An antibody Fv against the ATP synthase epsilon chain

A phenylalanine on a beta strand marked this site on the ATP synthase epsilon chain. Leucines and valines extended it into a hydrophobic patch, and several glutamates added negative charge nearby.

The target sequence was: MARQIHVEVVAVEEAIWAGDADMLVARTTEGELGVLAGHAPLLGQLKEPSEVRVKRPEGDLAWEVAGGFLSVGADGVTVLAESAQPTEPSR

The starting Fv was: VH: QVQLQQSGPRLVRPSQTLSLTCAISGDSDRNVVNIWSWIRQSPSRGLEWLGRTVYIGRWKNDYAVSVKSRITVNPDTSRNQFTLQLNSVTPEDTALYYCARVPINLRNPSLKFEYWGQGTLVTVSS VL: QSALTQPASVSGSPGQSITISCTGTSSDVVDYNYVSWYQQHPDKAPKVLLYEVSKRPSGVSSRFSGSKSGNTASLTISGLQAEDQADYHCSSFANIFTFVFGGGTKLTVL

The two are predicted to dock like this:
């Protein structure tokens, strides 16, 4: 079983979602990236608007985010956004 | 504008717990995530980040490896303050202690310790 | 063994330029582009001087500039003045929740 990452999606003073995932896909001002277990530490400004996707064995999730950033660290990935609205994942 | 005011004892005996309080006053902007940190300074080690708390859906704490086993940082929202507890102190914990704030604007994140308390010199002495 | 290494002291004469280095022993400095510099006068709290390697907050003189090459960030003070005599600290982080400081540099203006 591939290692998973812990993901937290947070809007202003509100937790939106947290869980384990195979991969997080996001678009920053520096480009699109995929985050897997063991990814090097990173801070990126999210493109506004952009989609954040979480890929999981039990099904993919996605949010449209407005404003914010992505923080990758040893404990996992945090998305801090001004707003995050659930969407249907792009195929 | 935000101001940070520190309080706490200036002398602590070895093996006891060092406790400091940082009171927060002034207006805060919405859409800012605040990282509330403790930093200490000694001649031998310079500035040393100790740990922080941050609210992102819940209060989350993290600490420097060097003190992780002895430190707690707690928010107290009812009193608009946060605290440092450092257990089992030794003379090596003698330092000037600062509380500090990193305000993160979610639209244009920048990471800097923009606001500092006035500092509290704590002596750990037998 | 610190993640960030600074010289213990530097000196210069009024009007000269001086440079203070902040060198990482890992990718912490290079990968994040979030090195900051703080000026600290005696008996005062540190004050942010630069962030994101080279950005100046409002009110900070353009005599202070920053750069990065490889594992090393640098603070340059041009047109050195007596009031620049202070301690200078660099910092970096691995993510939004953790930070590290360099050992600090005492600048003496001769």
């Amino acid at each position: 079983m591939a290692r998973q990452i812990h993901v937290e999606v947070v809007a202003v003073e509100e937790a939106i979602w947290a869980g384990d995932a195979d991969m997080l896909v996001a678009r920053t001002t520096e480009g699109e990236l995929g985050v897997l277990a063991g990814h090097a530490p990173l801070l990126g400004q999210l493109k506004e608007p952009s989609e954040v996707r979480v890929k999981r064995p039990e099904g993919d999730l996605a949010w449209e985010v407005a404003g914010g950033f992505l923080s990758v660290g040893a404990d996992g990935v945090t998305v801090l956004a001004e707003s995050a609205q659930p969407t249907e994942p792009s195929r | 504008q935000v101001q940070l005011q520190q309080s706490g004892p200036r002398l602590v005996r070895p093996s006891q717990t060092l406790s400091l309080t940082c009171a927060i006053s002034g207006d805060s902007d919405r859409n800012v995530v605040n990282i509330w940190s403790w930093i200490r300074q000694s001649p031998s080690r310079g500035l040393e980040w100790l740990g922080r708390t941050v609210y992102i859906g819940r209060w989350k704490n993290d600490y420097a490896v060097s003190v992780k086993s002895r430190i707690t940082v707690n928010p107290d929202t009812s009193r608009n303050q946060f605290t440092l507890q450092l257990n089992s102190v030794t003379p090596e914990d003698t330092a000037l202690y600062y509380c500090a704030r990193v305000p993160i604007n979610l639209r244009n994140p920048s990471l800097k310790f923009e606001y500092w308390g006035q500092g509290t010199l704590v002596t750990v002495s037998s | 063994q610190s993640a960030l290494t600074q010289p213990a002291s530097v000196s210069g004469s009024p009007g000269q330029s001086i440079t203070i280095s902040c060198t990482g022993t890992s990718s912490d400095v290079v990968d994040y582009n979030y090195v900051s510099w703080y000026q600290q006068h005696p008996d005062k709290a540190p004050k942010v001087l630069l962030y994101e390697v080279s950005k100046r907050p409002s009110g900070v003189s353009s005599r202070f500039s920053g750069s990065k090459s490889g594992n090393t960030a640098s603070l340059t003070i041009s047109g050195l003045q007596a009031e620049d005599q202070a301690d200078y600290h660099c910092s970096s982080f691995a993510n939004i929740f953790t930070f590290v400081f360099g050992g600090g540099t005492k600048l003496t203006v001769l």

All structures and changes in binding were predictions, with none measured. HC and LC denote the antibody's heavy and light chains, and residues without either prefix belong to the target. Numbering runs sequentially along each chain and follows no antibody scheme.

At the start, the third HC loop lay across Phe69 and its neighbours, the second HC loop met Glu8, Val10 and Leu80, and the LC covered Leu43 and Ser71. Each round was compared with the parent, meaning the best design up to that point.

The first replacement was HC I104V, in the third HC loop, where the isoleucine rested on Phe69. It was predicted to be tolerated, with no gain, and the parent was kept. Valine still reached the ring, so the extra carbon of isoleucine seemed dispensable.

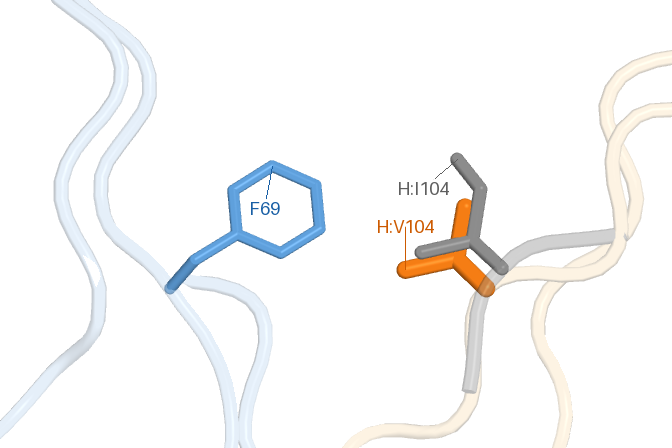
HC I104V beside target Phe69, with the old side chain in gray, the new one in orange and the target in blue. Throughout, dashed lines are the polar contacts of just the one model drawn; only those that persist from model to model count as bonds in the text.

Round 2 paired HC I56F with HC R58S in the second HC loop. The isoleucine lay against Val10 and Leu80, and the arginine formed a salt bridge with Glu8. The calculation was indifferent, and neither was adopted. Phenylalanine kept the packing and added Thr78, serine made no lasting contact, and LC Phe97 settled against Phe69. Added packing may have offset the lost bridge, or each change may have mattered little.

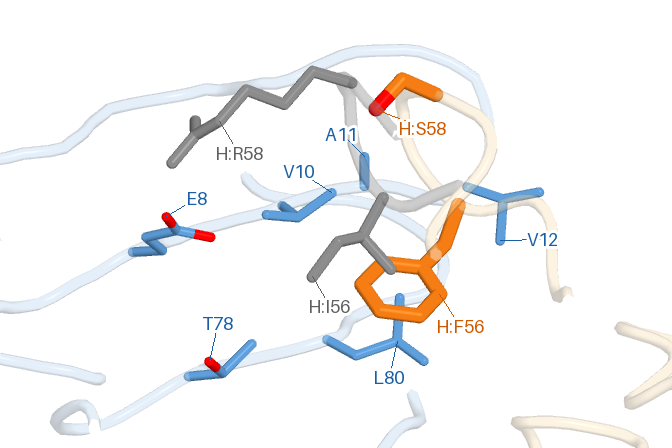
HC I56F and HC R58S with target Glu8, Val10, Thr78 and Leu80.

Next came HC R107A with HC L111M, both in the third HC loop. The arginine made salt bridges to Glu48 and Glu82 and a backbone hydrogen bond to Gln45, while the leucine touched Leu43. The pair was disfavored by the calculation. The variant could not be placed reliably on the target; loss of the salt bridges was a plausible cause, although the methionine might have contributed.

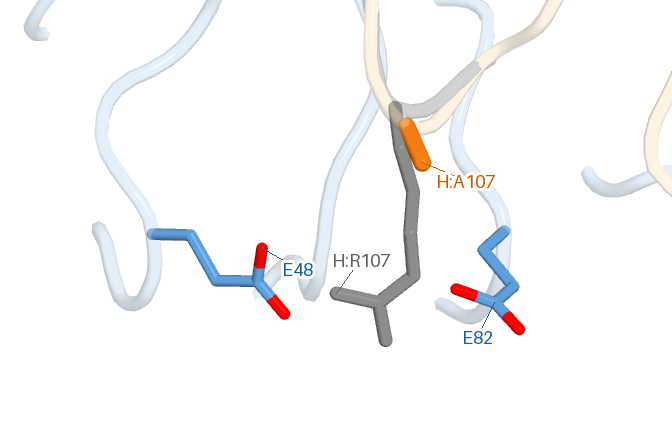
HC R107A with target Glu48 and Glu82.

Round 4 made HC R107E alone, reversing the charge that faced Glu48 and Glu82. This was predicted to be damaging. No dependable model of the complex emerged, but a carboxylate there would be expected to repel the glutamates that arginine had attracted.

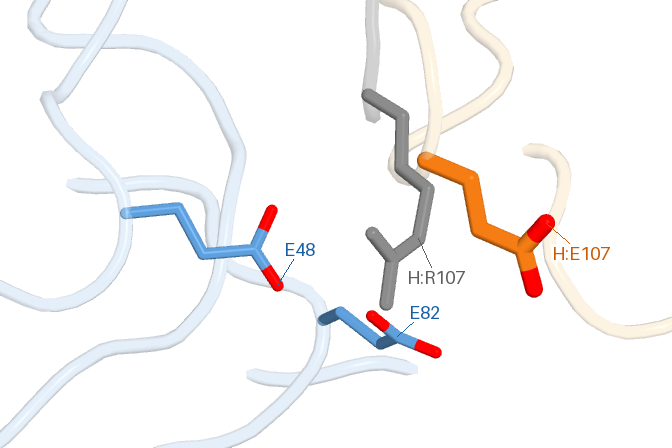
HC R107E with target Glu48 and Glu82.

In round 5, HC I56D altered the contact with Val10 and Leu80, and LC Y34R replaced a tyrosine of the first LC loop that leaned on Leu43. The calculation disfavored the combination and left its binding geometry uncertain. Each replacement put a charge where hydrophobic side chains had met, so either could have carried a cost for shedding water.

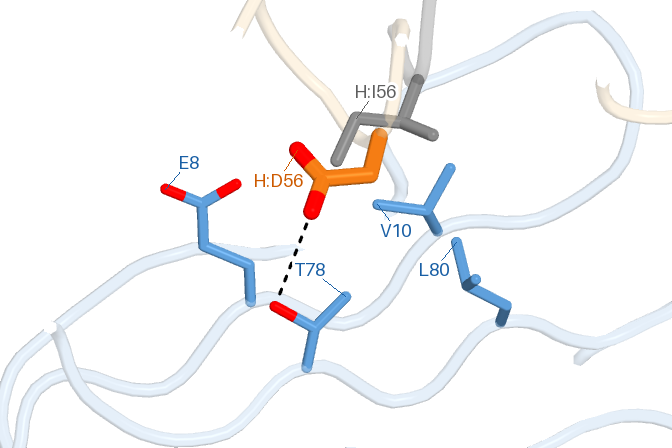
HC I56D among target Glu8, Val10, Thr78 and Leu80.

HC N108D followed, at a position in the third HC loop with no persistent target contact. It was predicted to be neutral and was not retained. The aspartate found no steady partner either, and neighbouring HC Arg107 lost its bridge to Glu48, which suggested that this particular bridge could be spared.

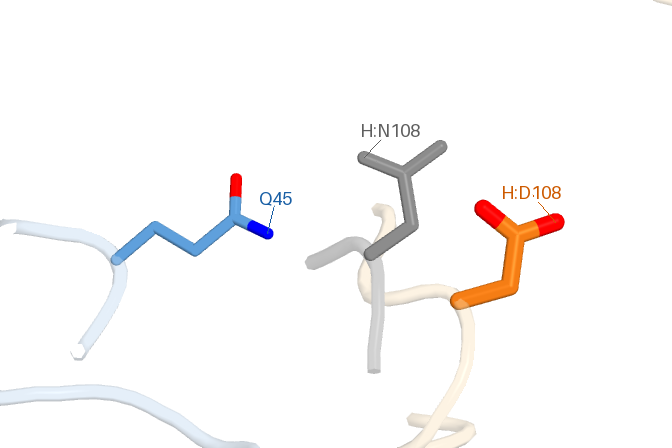
HC N108D with target Gln45.

Round 7 returned to the isoleucine on Phe69 with HC I104K. The prediction was that lysine would be damaging, and its contacts could not be assigned with confidence. Since valine had been tolerated, the position apparently accepted a smaller hydrophobic group more readily than a long, charged one.

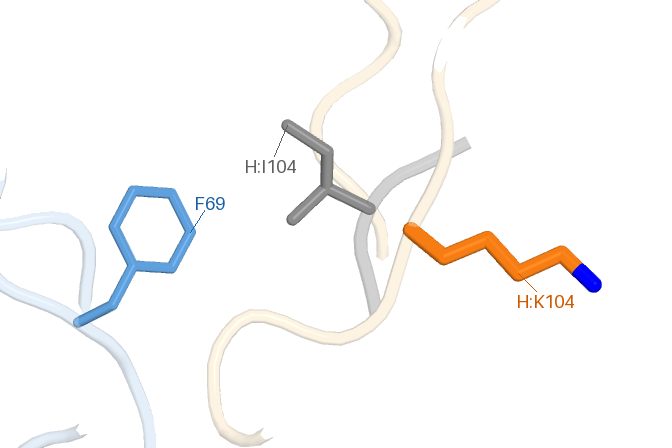
HC I104K beside target Phe69, with the variant superimposed on the parent's pose.

In the third LC loop, F93I replaced a phenylalanine that sat against Leu43. This came out as tolerated in the calculation, and the parent stayed as it was. Isoleucine also met Leu43, so that contact did not appear to require an aromatic ring.

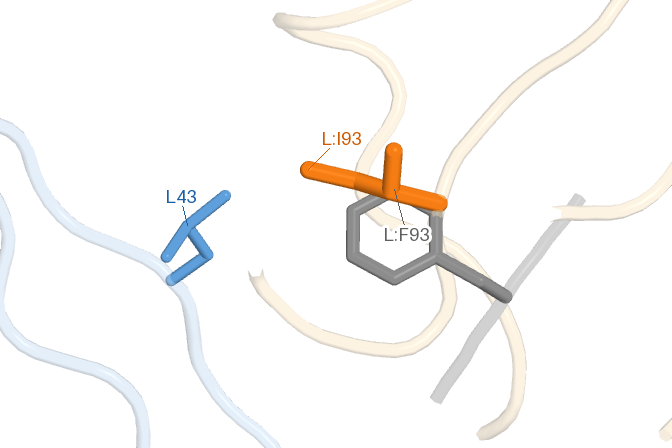
LC F93I beside target Leu43.

Round 9 combined LC Y34F, at the tyrosine on Leu43, with LC F97K, at a phenylalanine of the third LC loop that only grazed Thr78. Together they were predicted to be damaging, and the complex was too uncertain to interpret. A lysine near the hydrophobic patch was chemically the more drastic change, but loss of the tyrosine hydroxyl could not be excluded as a cause.

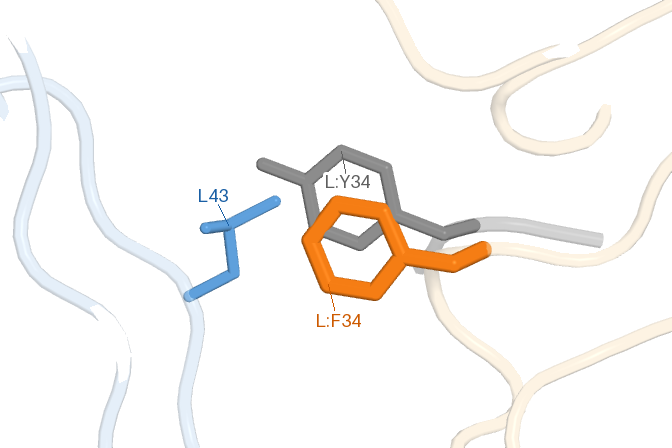
LC Y34F beside target Leu43, with the variant overlaid on the parent's pose.

HC L106I changed a leucine of the third HC loop that nestled among Val12, Gly68, Phe69, Leu80 and Glu82, its backbone hydrogen-bonded to that of Gly68. The calculation favored this replacement, and the variant became the parent. Isoleucine lay against Val12, Leu80 and Ala81, without the hydrogen bond. Branching nearer the backbone may have suited the loop, but the contacts did not explain the gain.

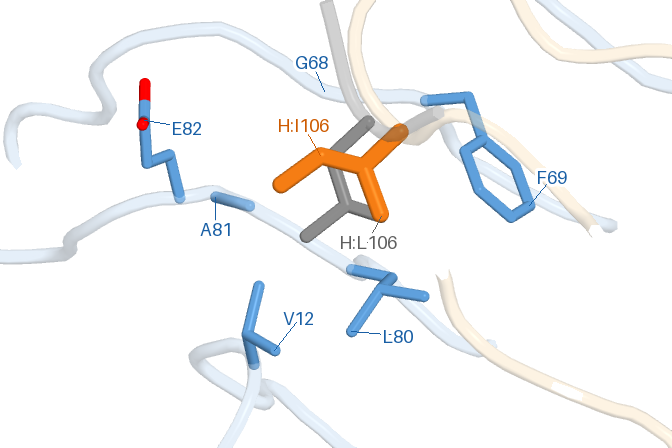
HC L106I among target Val12, Gly68, Phe69, Leu80, Ala81 and Glu82.

Round 11 brought together HC R30K and LC F97V. The arginine, in the first HC loop, brushed Val12 and Glu13, and in this parent the phenylalanine rested on Phe69. The pair was predicted to be severely damaging, with no trustworthy placement of the antibody. Valine may have been too small to stand in for the ring, though its effect was not separated from that of the lysine.

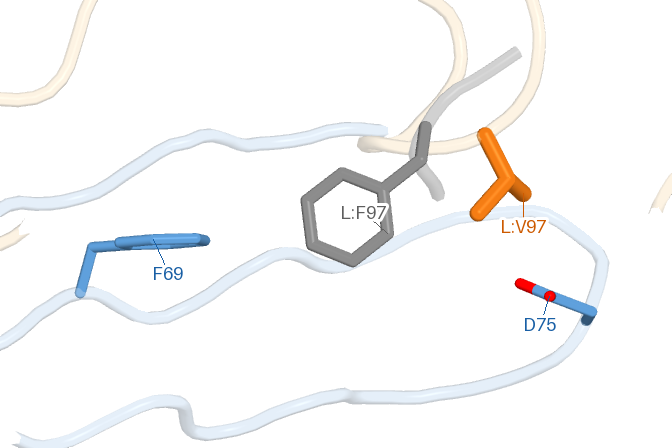
LC F97V with target Phe69 and Asp75.

HC G57P and LC N95D were then made together. The glycine, in the second HC loop, lightly touched Val10, Glu13, Glu14 and Ala15, and the asparagine, in the third LC loop, hydrogen-bonded to Asp75. The combination was predicted to be advantageous, and both passed into the parent. Proline packed against the residues that glycine had skimmed, aspartate lay against Gly73 in place of the Asp75 bond, and HC Arg58 lost its bridge to Glu8. Proline could have filled space and stiffened its loop, but the gain could not be assigned to either replacement alone.

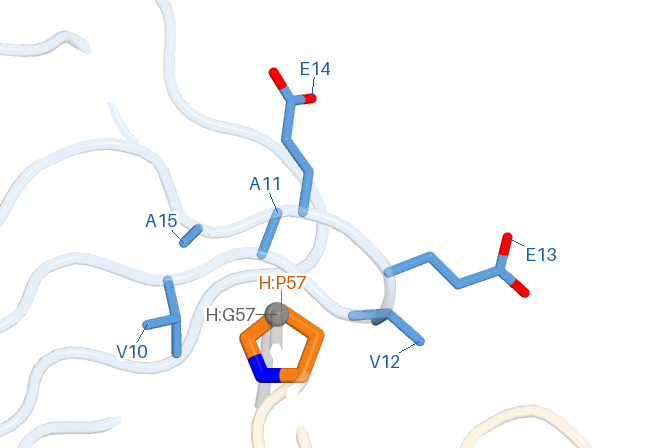
HC G57P alongside the target stretch from Val10 to Ala15.

Round 13 joined HC R107E to LC D31T. The arginine still engaged Gln45, Glu48 and Glu82, whereas the aspartate, in the first LC loop, only just reached Pro41, Leu42 and Leu43. This variant was strongly disfavored by the calculation. Its contacts were unresolved, but charge reversal had already been disfavored alone and probably accounted for much of the loss.

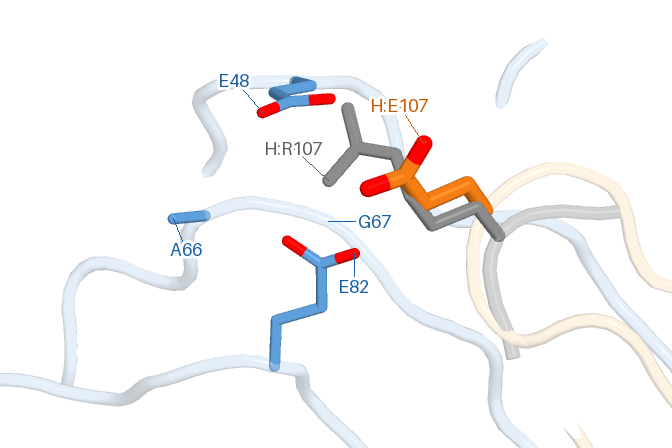
HC R107E with target Glu48, Ala66, Gly67 and Glu82.

LC F97R was a single replacement of the ring that now lay against Phe69 and Ser71. It was predicted to be highly damaging and gave no convincing arrangement of the complex. Arginine probably paid heavily for bringing a charge against Phe69. The earlier pairs containing lysine or valine here were also consistent with a need for a large nonpolar side chain.

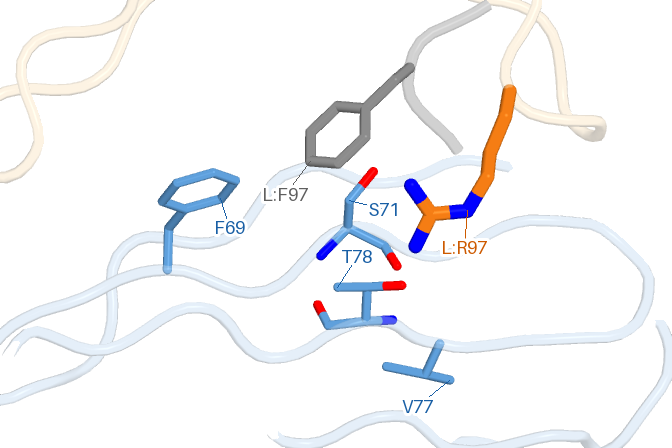
LC F97R with target Phe69, Ser71, Val77 and Thr78, the variant superimposed on the parent's pose.

Round 15 made LC F93L, where the phenylalanine by now contacted Pro41, Leu42 and Leu43. The calculation strongly favored it, and it was carried forward. Leucine itself merely grazed Pro41, but HC Val33 moved from Leu80 to Phe69, and HC Ile56 gained Phe69 and Thr78. Packing was lost between HC Arg107 and Glu82 and between LC Tyr34 and Leu43. The smaller side chain may have let the HC seat better around Phe69. Isoleucine had brought no such gain in an earlier parent, so shape or the surrounding replacements presumably mattered as well as size.

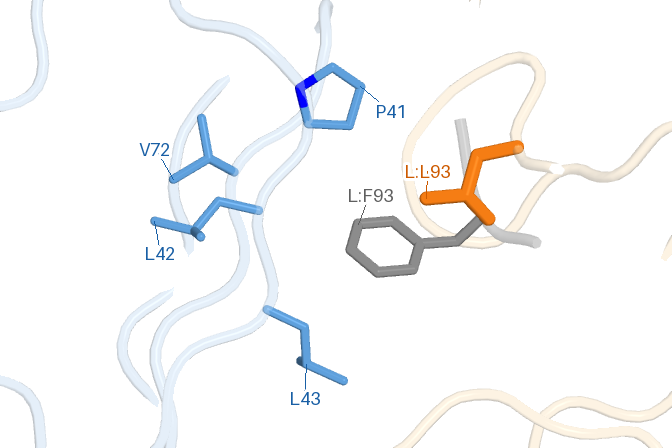
LC F93L with target Pro41, Leu42, Leu43 and Val72.

The next pair was HC N31L and LC D95S. The asparagine, in the first HC loop, made glancing contact with Glu82; the aspartate lay against Gly73 and Ala74 and hydrogen-bonded to the Ala74 backbone. The calculation disfavored the pair by a wide margin. Leucine packed against Glu82, but serine scarcely reached Gly73 and Ala74. HC Val33 and HC Ile56 left Phe69, the latter also leaving Thr78, while LC Tyr34 regained Leu43. Either replacement might have undone the seating reached in the previous round.

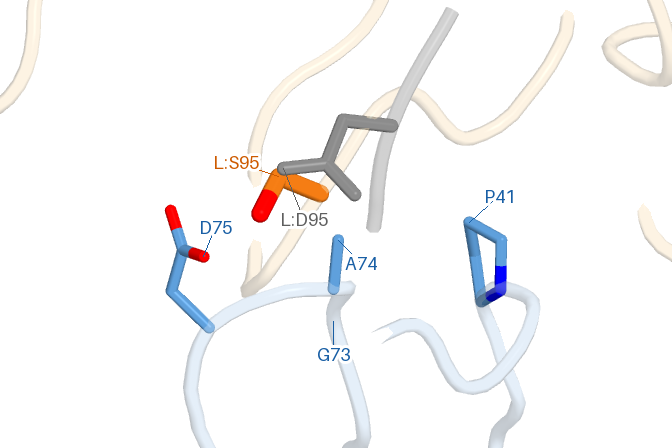
LC D95S with target Pro41, Gly73, Ala74 and Asp75.

LC D31Y replaced an aspartate that was only marginally in touch with Ala40 and Pro41. Tyrosine was predicted to be tolerated, leaving the parent unchanged. Its ring made fuller contact with both residues, while HC Ile56 lost Thr78, so a gain at the rim may have been balanced elsewhere.

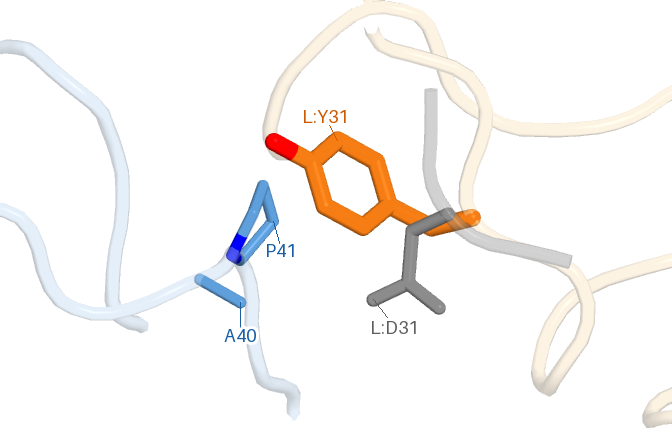
LC D31Y beside target Ala40 and Pro41.

In round 18, HC K60Y replaced a lysine of the second HC loop that formed a salt bridge with Glu8. The change was predicted to be very damaging. Tyrosine packed against Glu8 and hydrogen-bonded to it, but HC Ile56 lost Phe69 and Thr78, and LC Asp95 lost its packing against Ala74. Contacts gained by HC Arg107 with Glu82, LC Tyr34 with Leu43 and LC Leu93 with Pro41 did not compensate. A neutral hydrogen bond was apparently a poor substitute for the charge pair.

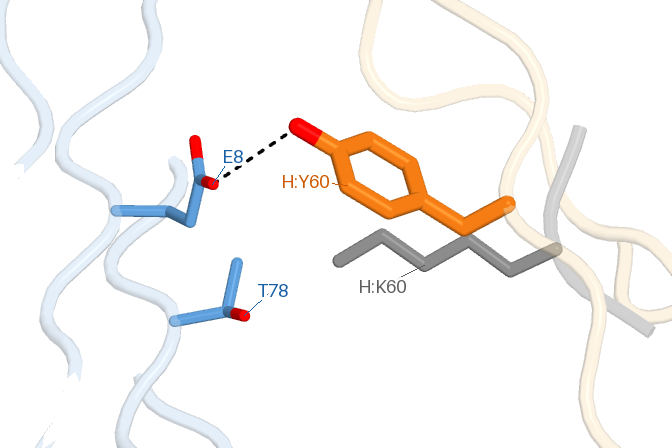
HC K60Y with target Glu8 and Thr78.

The best design overall was the parent established in round 15, carrying HC G57P, HC L106I, LC F93L and LC N95D. The calculation favored it strongly over the start and modelled its interface with confidence.

Its sequence was: VH: QVQLQQSGPRLVRPSQTLSLTCAISGDSDRNVVNIWSWIRQSPSRGLEWLGRTVYIPRWKNDYAVSVKSRITVNPDTSRNQFTLQLNSVTPEDTALYYCARVPINIRNPSLKFEYWGQGTLVTVSS VL: QSALTQPASVSGSPGQSITISCTGTSSDVVDYNYVSWYQQHPDKAPKVLLYEVSKRPSGVSSRFSGSKSGNTASLTISGLQAEDQADYHCSSLADIFTFVFGGGTKLTVL

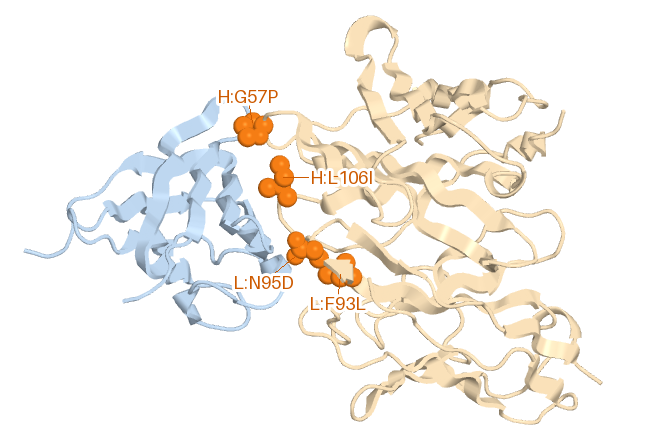
The final complex, with the target in pale blue, the Fv in pale orange and the side chains that differ from the start as orange spheres.

Taken together, the predictions favored a nonpolar cover over Phe69, Leu80 and Leu43. In the final model, HC Val33, HC Ile56, HC Ile104, HC Ile106 and HC Pro109 surrounded Phe69, with HC Ile56 and HC Ile106 also on Leu80, while HC Pro109, HC Leu111 and LC Phe97 met Leu43. The preferred side chains were isoleucine at HC 106, isoleucine or valine at HC 104, leucine at LC 93 and phenylalanine at LC 97. Proline at HC 57, against Val10 and Glu14, and aspartate at LC 95, against Gly73 and Ala74, were favored as a pair.

Around that core, the predictions favored positive charges facing the glutamates, above all HC Arg107 toward Glu48 and Glu82 and HC Lys60 toward Glu8. HC Arg58 also bridged to Glu8 in the final model but had seemed more expendable, and HC 108 and LC 31 each tolerated a change. The calculation argued against removing or reversing the key positive charges and against introducing charge over the hydrophobic patch, most clearly at HC 104 and LC 97.